Engineer: The target is a LysR family transcriptional regulator substrate-binding protein from Lactobacillus intestinalis.

Target sequence: MPLYNEEIIGITRKDHPLTQYPQVSLTDLLPYHLITYFSQTSIGKKITSTFLNYNSNLSIAGEGNDELSLATQVLANDVVGIVVNNHFLDSFDIAKIKINLPKNTRTVFLAYNPKVKMSQSIQLLINLMNKNKA

Starting minibinder: SKVLHFVKMLNRNKNDPEKMQMFIEMFRELMKGEFSKGEIEDIIKQAVKMVLHPEETGVELKET

The two are predicted to dock like this:
Amino acid sequence: MPLYNEEIIGITRKDHPLTQYPQVSLTDLLPYHLITYFSQTSIGKKITSTFLNYNSNLSIAGEGNDELSLATQVLANDVVGIVVNNHFLDSFDIAKIKINLPKNTRTVFLAYNPKVKMSQSIQLLINLMNKNKA
Amino acid sequence: SKVLHFVKMLNRNKNDPEKMQMFIEMFRELMKGEFSKGEIEDIIKQAVKMVLHPEETGVELKET
Repeated sequence: MPLYNEEIIGITRKDHPLTQYPQVSLTDLLPYHLITYFSQTSIGKKITSTFLNYNSNLSIAGEGNDELSLATQVLANDVVGIVVNNHFLDSFDIAKIKINLPKNTRTVFLAYNPKVKMSQSIQLLINLMNKNKA
Repeated sequence: SKVLHFVKMLNRNKNDPEKMQMFIEMFRELMKGEFSKGEIEDIIKQAVKMVLHPEETGVELKET
């Protein structure tokens, strides 16, 4: 069961030049070093391949296993993070940069085993996961 | 949803108990005022069970 499509965004320090635009294209990212999830992860592979298929001259490298690690690196370095938008990022003093991507989607879904009866507690959790779909 | 993002972060870090605990603590703080303490602990318990024991729950979070 698909839960929702996730938005891929840039993150930067608040003084970064990209913050002056309401959104940026992948071409606008060419001057900058981009960091994202480790390439051995499914999301890191997806992001890296999407960006390099658009333009093989993009400077993108896998440098973290989650959005928080990448946000920490963005605060410490002059880099642009390419991450999935989420609420945990709201605790960091970073800017979120809207990226204009064709089909900027990553599907998160639940795989069910029909031979296992789902408890009411797990069903309630699933219902809470589905609230306020983006 | 905040709950979805929490389960996703647990799933990505299921092999790192210290990171899992860090996200659990962040979730408690994030959800204060939205749910009671008991409700928050129940959500955490079921999220951990879904992530670590999908064979028992019959459901597994997947990402493409």

Analyst: All structures and outcomes here are computed predictions, not measurements.

Engineer: What happens with phenylalanine in place of the binder's Thr57, glutamine in place of Lys62 and lysine in place of Glu63?

Analyst: Predicted affinity decreases. No reliable pose emerges, so the cause is uncertain. In the parent, the best design so far, Glu63 forms a salt bridge with target Arg106, which lysine might repel.

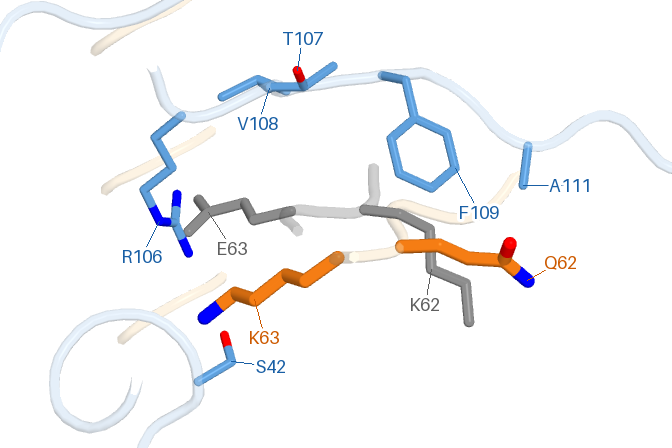
Lys63 and Gln62, overlaid on the parent's pose near target Arg106 and Phe109, with old side chains gray, new ones orange and target residues blue. Dashes in these pictures mark polar contacts in a single prediction; some don't hold up in repeat predictions, and the text doesn't count them.

Engineer: And aspartate in place of Phe23, phenylalanine in place of Leu61 and isoleucine in place of Glu63?

Analyst: Predicted binding is about unchanged. Asp23 gives up the helix's hydrophobic contacts with target Leu68 and Phe88. On the binder's strand, Phe61 trades target Val108 for Leu3, and Ile63 touches Arg106 without a salt bridge. Gains and losses may cancel.

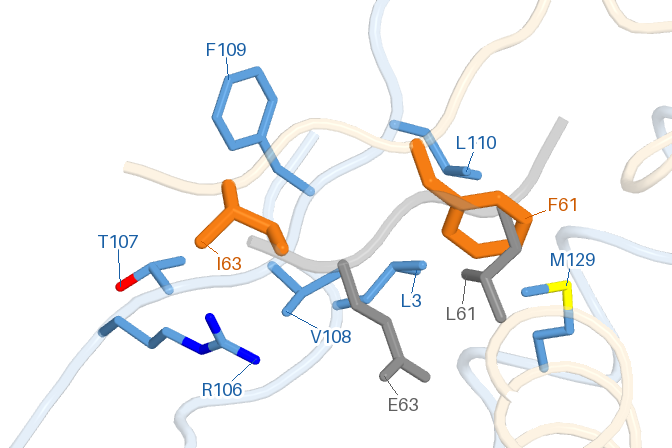
Phe61 and Ile63 near target Leu3, Arg106 and Leu110.

Engineer: Leucine in place of Met9 and asparagine in place of Gln46?

Analyst: Predicted affinity holds level. Leu9, in the first helix, keeps target Phe88 but loses Glu67. Asn46, in the third, adds a hydrogen bond to target Ser121 and contact with Ile122. The parent stays.

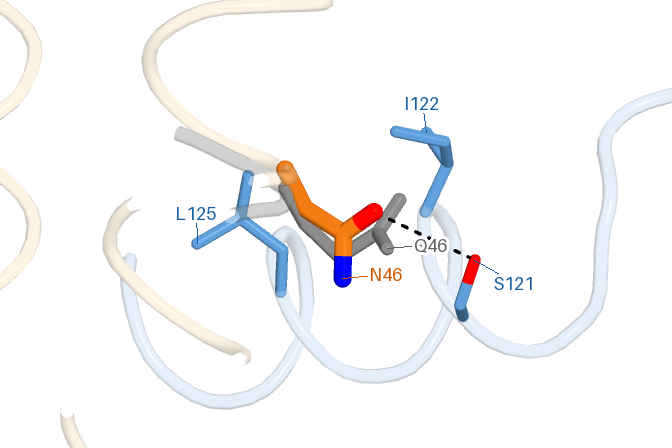
Asn46 beside target Ser121, Ile122 and Leu125.

Engineer: Lysine in place of Leu4, glycine in place of Ala47 and valine in place of Lys62?

Analyst: This is predicted to bind about as well as the parent. Lys4 retains target Leu3, Tyr4 and Met129, probably through its hydrocarbon stem, and hydrogen-bonds to Leu3's backbone. Position 47 still only grazes target Leu125, and Val62 preserves the strand's contacts.

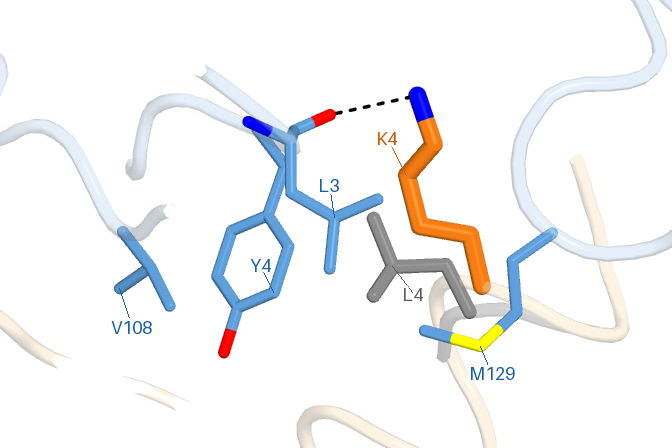
Lys4 among target Leu3, Tyr4 and Met129.

Engineer: Phenylalanine in place of Leu4, with leucine in place of Met9?

Analyst: The pair is predicted to strengthen binding and becomes the parent. Phe4 keeps target Tyr4 and Met129 and exchanges Leu3 for Val108, so its ring may fill that hydrophobic patch better. Leu9 keeps target Phe88 and exchanges Glu67 for Asp66 and Leu68. Neither replacement is tested alone.

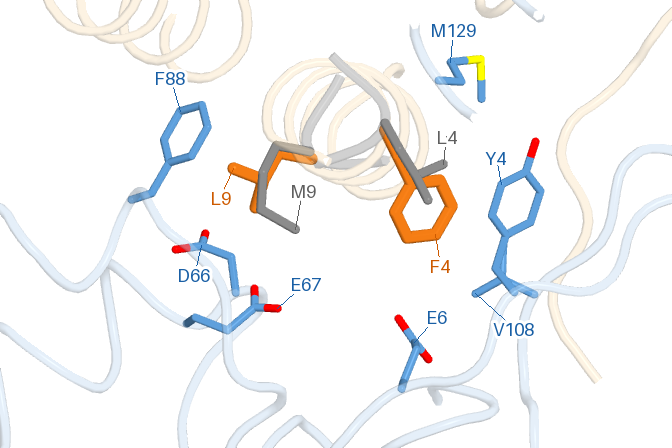
Phe4 and Leu9 with target Tyr4, Phe88, Val108 and Met129.

Engineer: Histidine in place of Asn13 and valine in place of Leu61?

Analyst: That is a poorer predicted binder. His13 still hydrogen-bonds to target Asn65, but Val61 hardly reaches target Val108 and Leu110, where leucine rests. The shorter side chain may leave a gap.

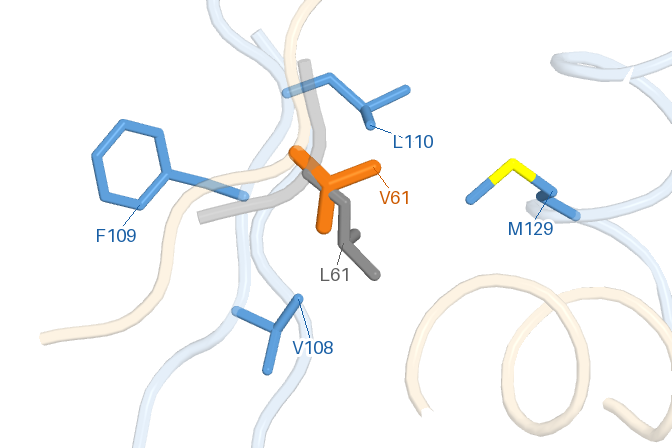
Val61 facing target Val108, Phe109 and Leu110.

Engineer: What about asparagine in place of His5, again with histidine in place of Asn13?

Analyst: It is predicted to bind worse. Asn5 keeps target Asn86 but loses Phe88, and His13 lacks the hydrogen bond to target Asn65. His13 appears in both weakened variants, though never alone.

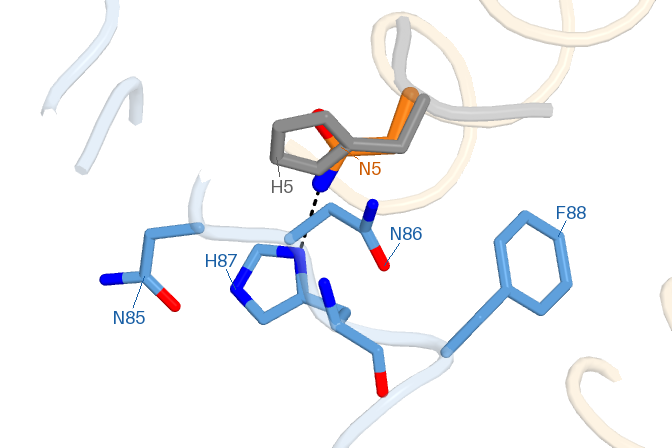
Asn5 near target Asn86, His87 and Phe88.

Engineer: Methionine in place of His5, histidine in place of Glu60 and tyrosine in place of Leu61?

Analyst: Predicted affinity decreases sharply, with no trustworthy pose to explain why. Leu61 normally faces hydrophobic target Val108 and Leu110. Phenylalanine was accommodated there, so tyrosine's hydroxyl is one possible problem.

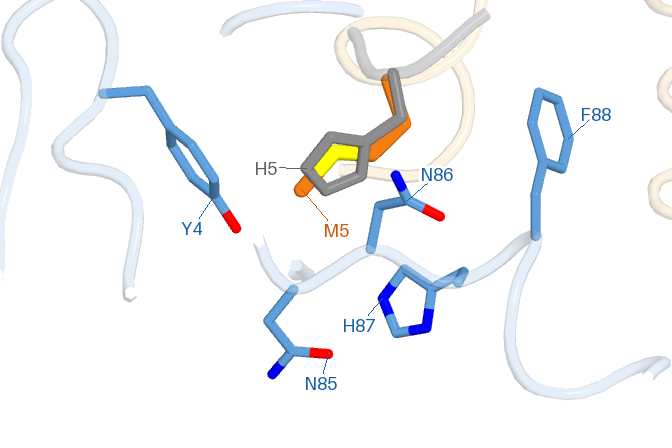
Met5 near target Tyr4, Asn86 and Phe88.

Engineer: Threonine in place of Phe27, valine in place of Ala47 and phenylalanine in place of Met50?

Analyst: These are predicted to weaken binding. Thr27 still meets target Phe88, and Val47 gains firmer contact with Leu125. Phe50, however, keeps only Leu125, losing target Ile126 and Met129. Flexible methionine may follow this helical surface better than a rigid ring.

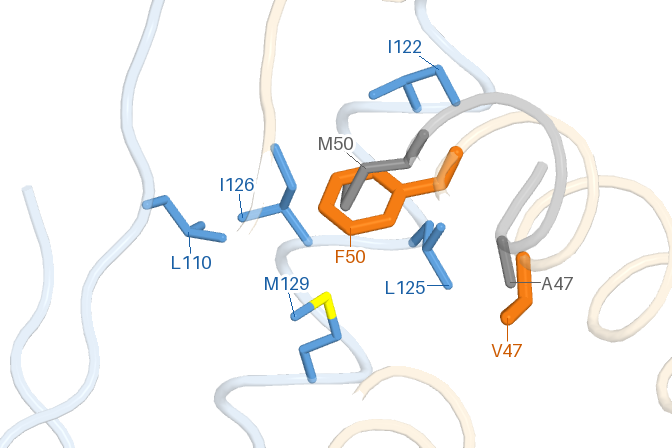
Phe50 and Val47 near target Leu125, Ile126 and Met129.

Engineer: Lysine in place of Phe4 and valine in place of Thr64?

Analyst: The variant is predicted to bind much more weakly, and its placement is unreliable. It removes the ring beside target Val108 and the hydroxyl that bonds to target Arg106's backbone. Lys4 was tolerated earlier, so charge alone is an unconvincing explanation.

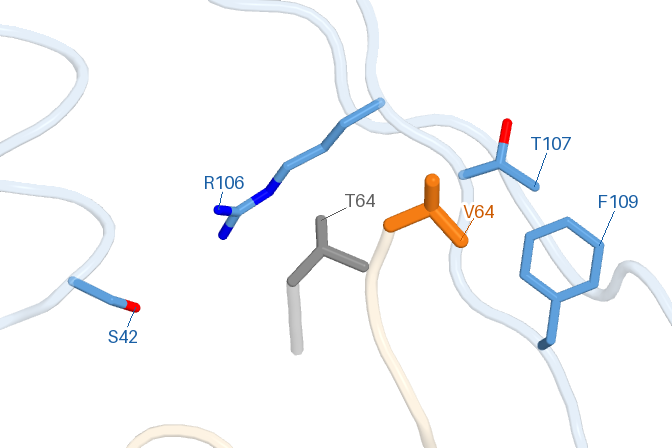
Val64 near target Arg106, Thr107 and Phe109.

Engineer: Methionine in place of Val59 and phenylalanine in place of Glu63?

Analyst: Predicted affinity falls. Met59 adds target Met118 and Phe63 adds Arg106, but binder Leu61, between them, loses target Val108 and Leu110. Bulkier neighbors may disturb how the strand sits.

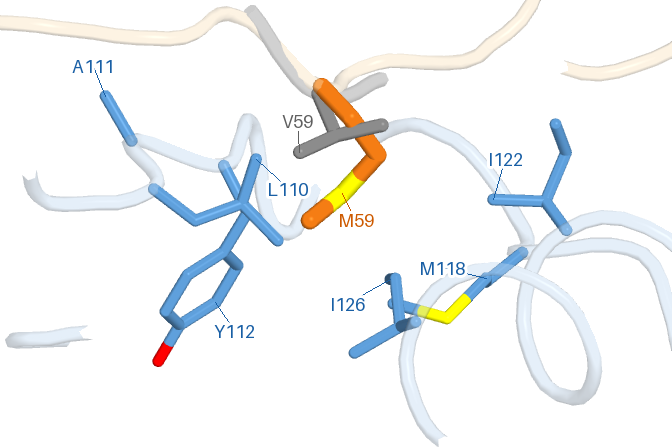
Met59 among target Leu110, Tyr112, Met118 and Ile126.

Engineer: Glycine in place of Glu60 and glutamine in place of Glu63?

Analyst: This is a far poorer predicted binder, without a dependable pose. Glu60 pairs backbone to backbone with target Ala111, and glycine's flexibility could loosen that pairing, though this is conjecture.

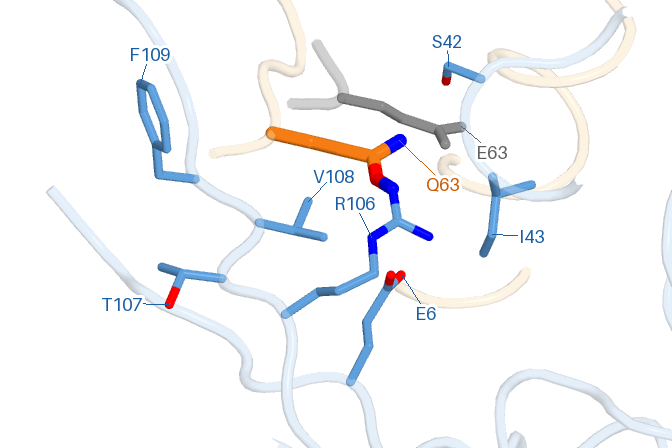
Gln63 near target Glu6, Arg106 and Val108.

Engineer: Isoleucine in place of Met26, with methionine in place of Val59?

Analyst: They are predicted to weaken binding greatly. In the parent, Met26 lies against target Leu68 and Phe88, and Val59 against Leu110, Tyr112 and Ile126. The variant's pose is too uncertain to show what changes, though Met59 again accompanies a decline.

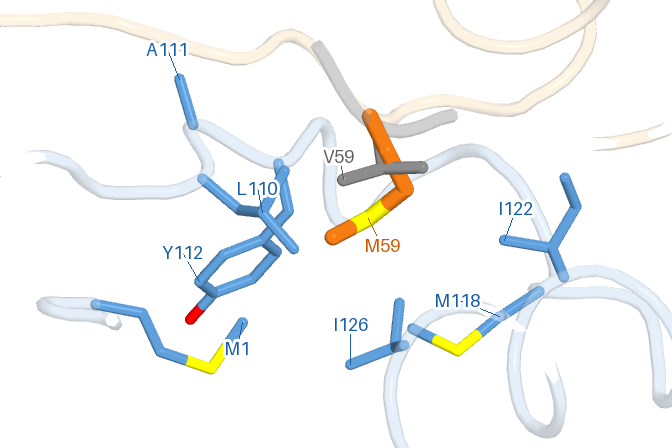
Met59 near target Leu110, Tyr112 and Ile126.

Engineer: Tryptophan in place of Val3 and isoleucine in place of Leu61?

Analyst: It is predicted to bind far worse, and no convincing complex forms. Tryptophan may crowd target Leu128 and Met129, which Val3 touches. Isoleucine, like valine, branches near the backbone and might fit poorly against target Val108 and Leu110.

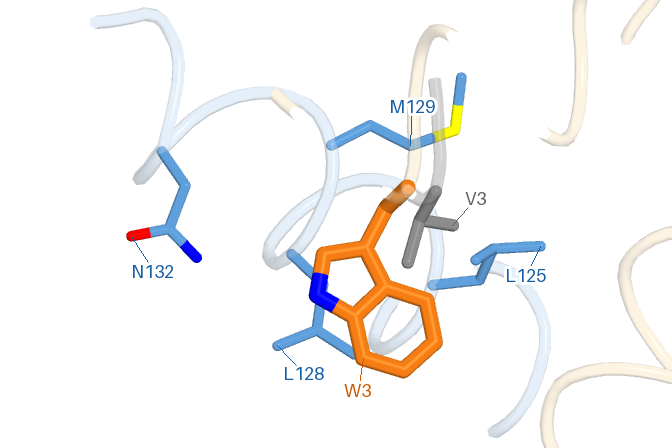
Trp3 near target Leu128 and Met129.

Engineer: Aspartate in place of His5, isoleucine in place of Lys62 and glutamine in place of Thr64?

Analyst: Predicted affinity increases greatly, making this the parent. Asp5 keeps target Asn86 and Phe88 and adds hydrogen bonds to His87's side chain and backbone. Ile62, a good strand former, and Gln64 preserve backbone pairing with target Phe109 and Thr107. The His87 bonds plausibly help, but the three replacements share the credit.

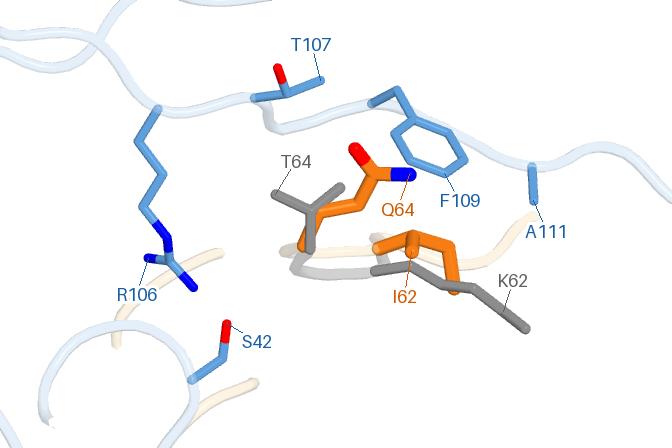
Gln64 and Ile62 along target Arg106, Thr107 and Phe109.

Engineer: Methionine in place of Leu30 and leucine in place of Glu56?

Analyst: This is predicted to bind more tightly and is carried forward. Met30, in the second helix, keeps target Phe88 and also reaches His87, perhaps through its extra length. The loop's Leu56, like the glutamate, only brushes target Val116, so its contribution is unclear.

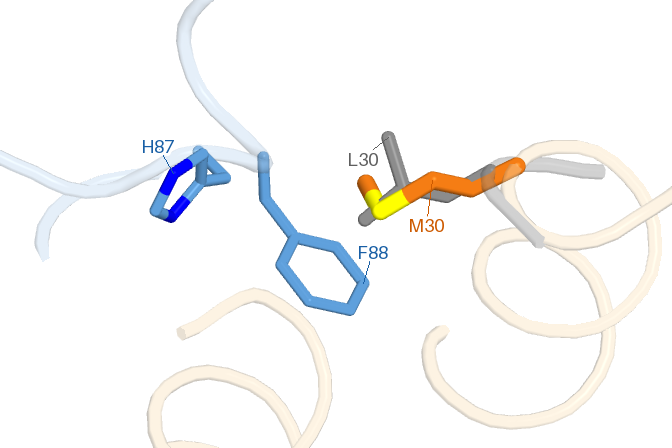
Met30 against target His87 and Phe88.

Engineer: Arginine in place of Lys19 and glutamine in place of Glu60?

Analyst: That is a better predicted binder, and the new parent. Arg19 retains the salt bridge to target Asp66, and Gln60 the backbone bond to Ala111. These unchanged contacts do not explain the gain.

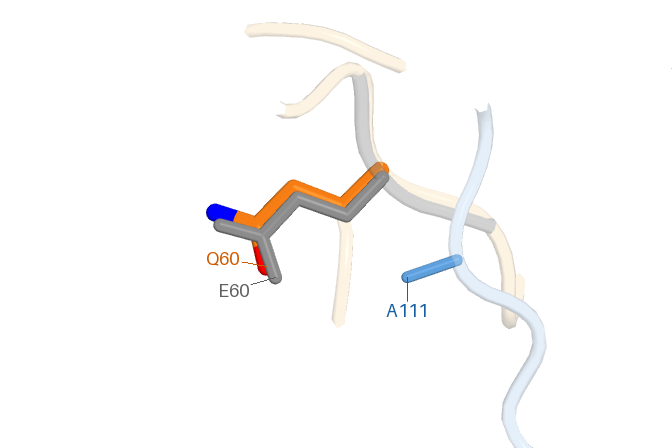
Gln60 beside target Ala111.

Engineer: Isoleucine in place of Phe4 and histidine in place of Gly58?

Analyst: Predicted affinity drops steeply. Ile4 exchanges target Val108 for Leu3. His58 touches target Val116 but loses the backbone bond to Asn113, perhaps because it needs a conformation easiest for glycine. Either replacement could be responsible.

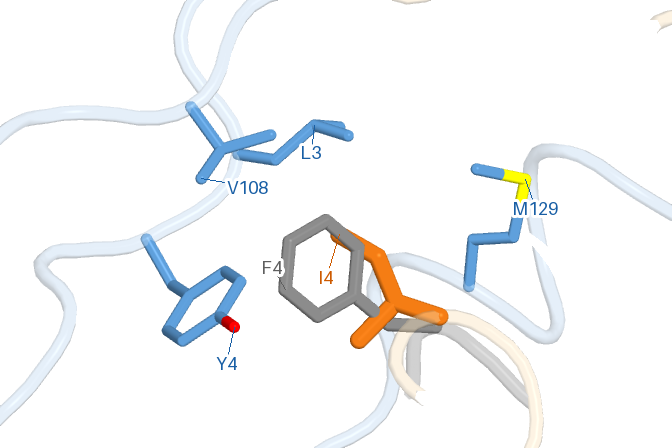
Ile4 among target Leu3, Tyr4, Val108 and Met129.

Engineer: Methionine in place of Thr57 and aspartate in place of Glu63?

Analyst: The pair is predicted to bind more weakly. Met57 still touches target Ile122, and Asp63 keeps the Arg106 salt bridge and Val108 contact, so the contacts offer no clear reason.

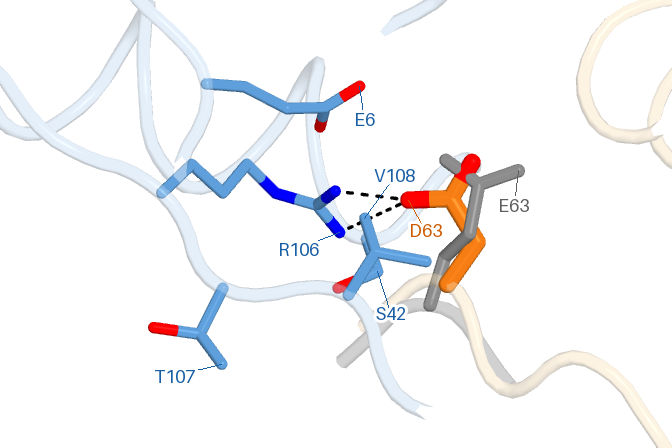
Asp63 near target Glu6, Arg106 and Val108.

Engineer: Which design comes out best overall?

Analyst: The parent from the Arg19 and Gln60 step, predicted to bind far better than the start, with a confidently modelled interface. It also carries Phe4, Asp5, Leu9, Met30, Leu56, Ile62 and Gln64.

Its sequence: SKVFDFVKLLNRNKNDPERMQMFIEMFREMMKGEFSKGEIEDIIKQAVKMVLHPELTGVQLIEQ

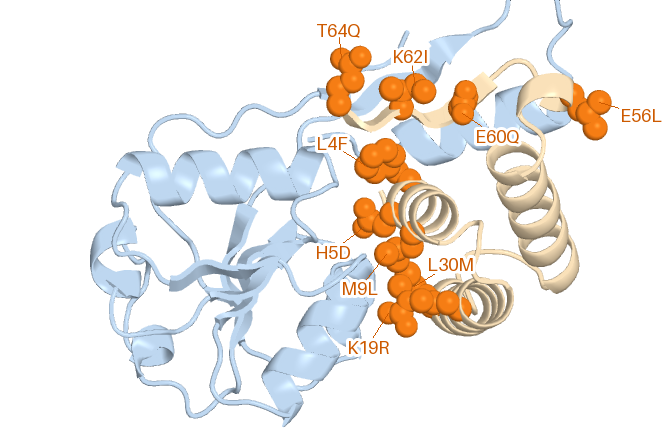
The whole final complex, with the target pale blue, the binder pale orange and side chains that differ from the start as orange spheres.

Engineer: What does this target want from a binder?

Analyst: The predictions favor backbone pairing from binder Gly58 through Gln64 with target Asn113, Ala111, Phe109 and Thr107. Along that strand, Val59 and Leu61 supply moderately sized hydrophobic side chains for target Leu110 and its neighbors.

On the helices, they favor small Val3, aromatic Phe4 and flexible Met50 around target Met129, and hydrophobic Leu9, Met26, Phe27 and Met30 around target Phe88. Polar partners complete the interface: Asp5 for target His87, Asn13 for Asn65, Arg19 for Asp66 and Glu63 for Arg106.

They disfavor variants with bulk at binder positions 3, 50, 58 or 59, histidine at 13, glycine at 60, or valine, isoleucine or tyrosine at 61. Every step combines replacements, so each single-position preference remains an inference.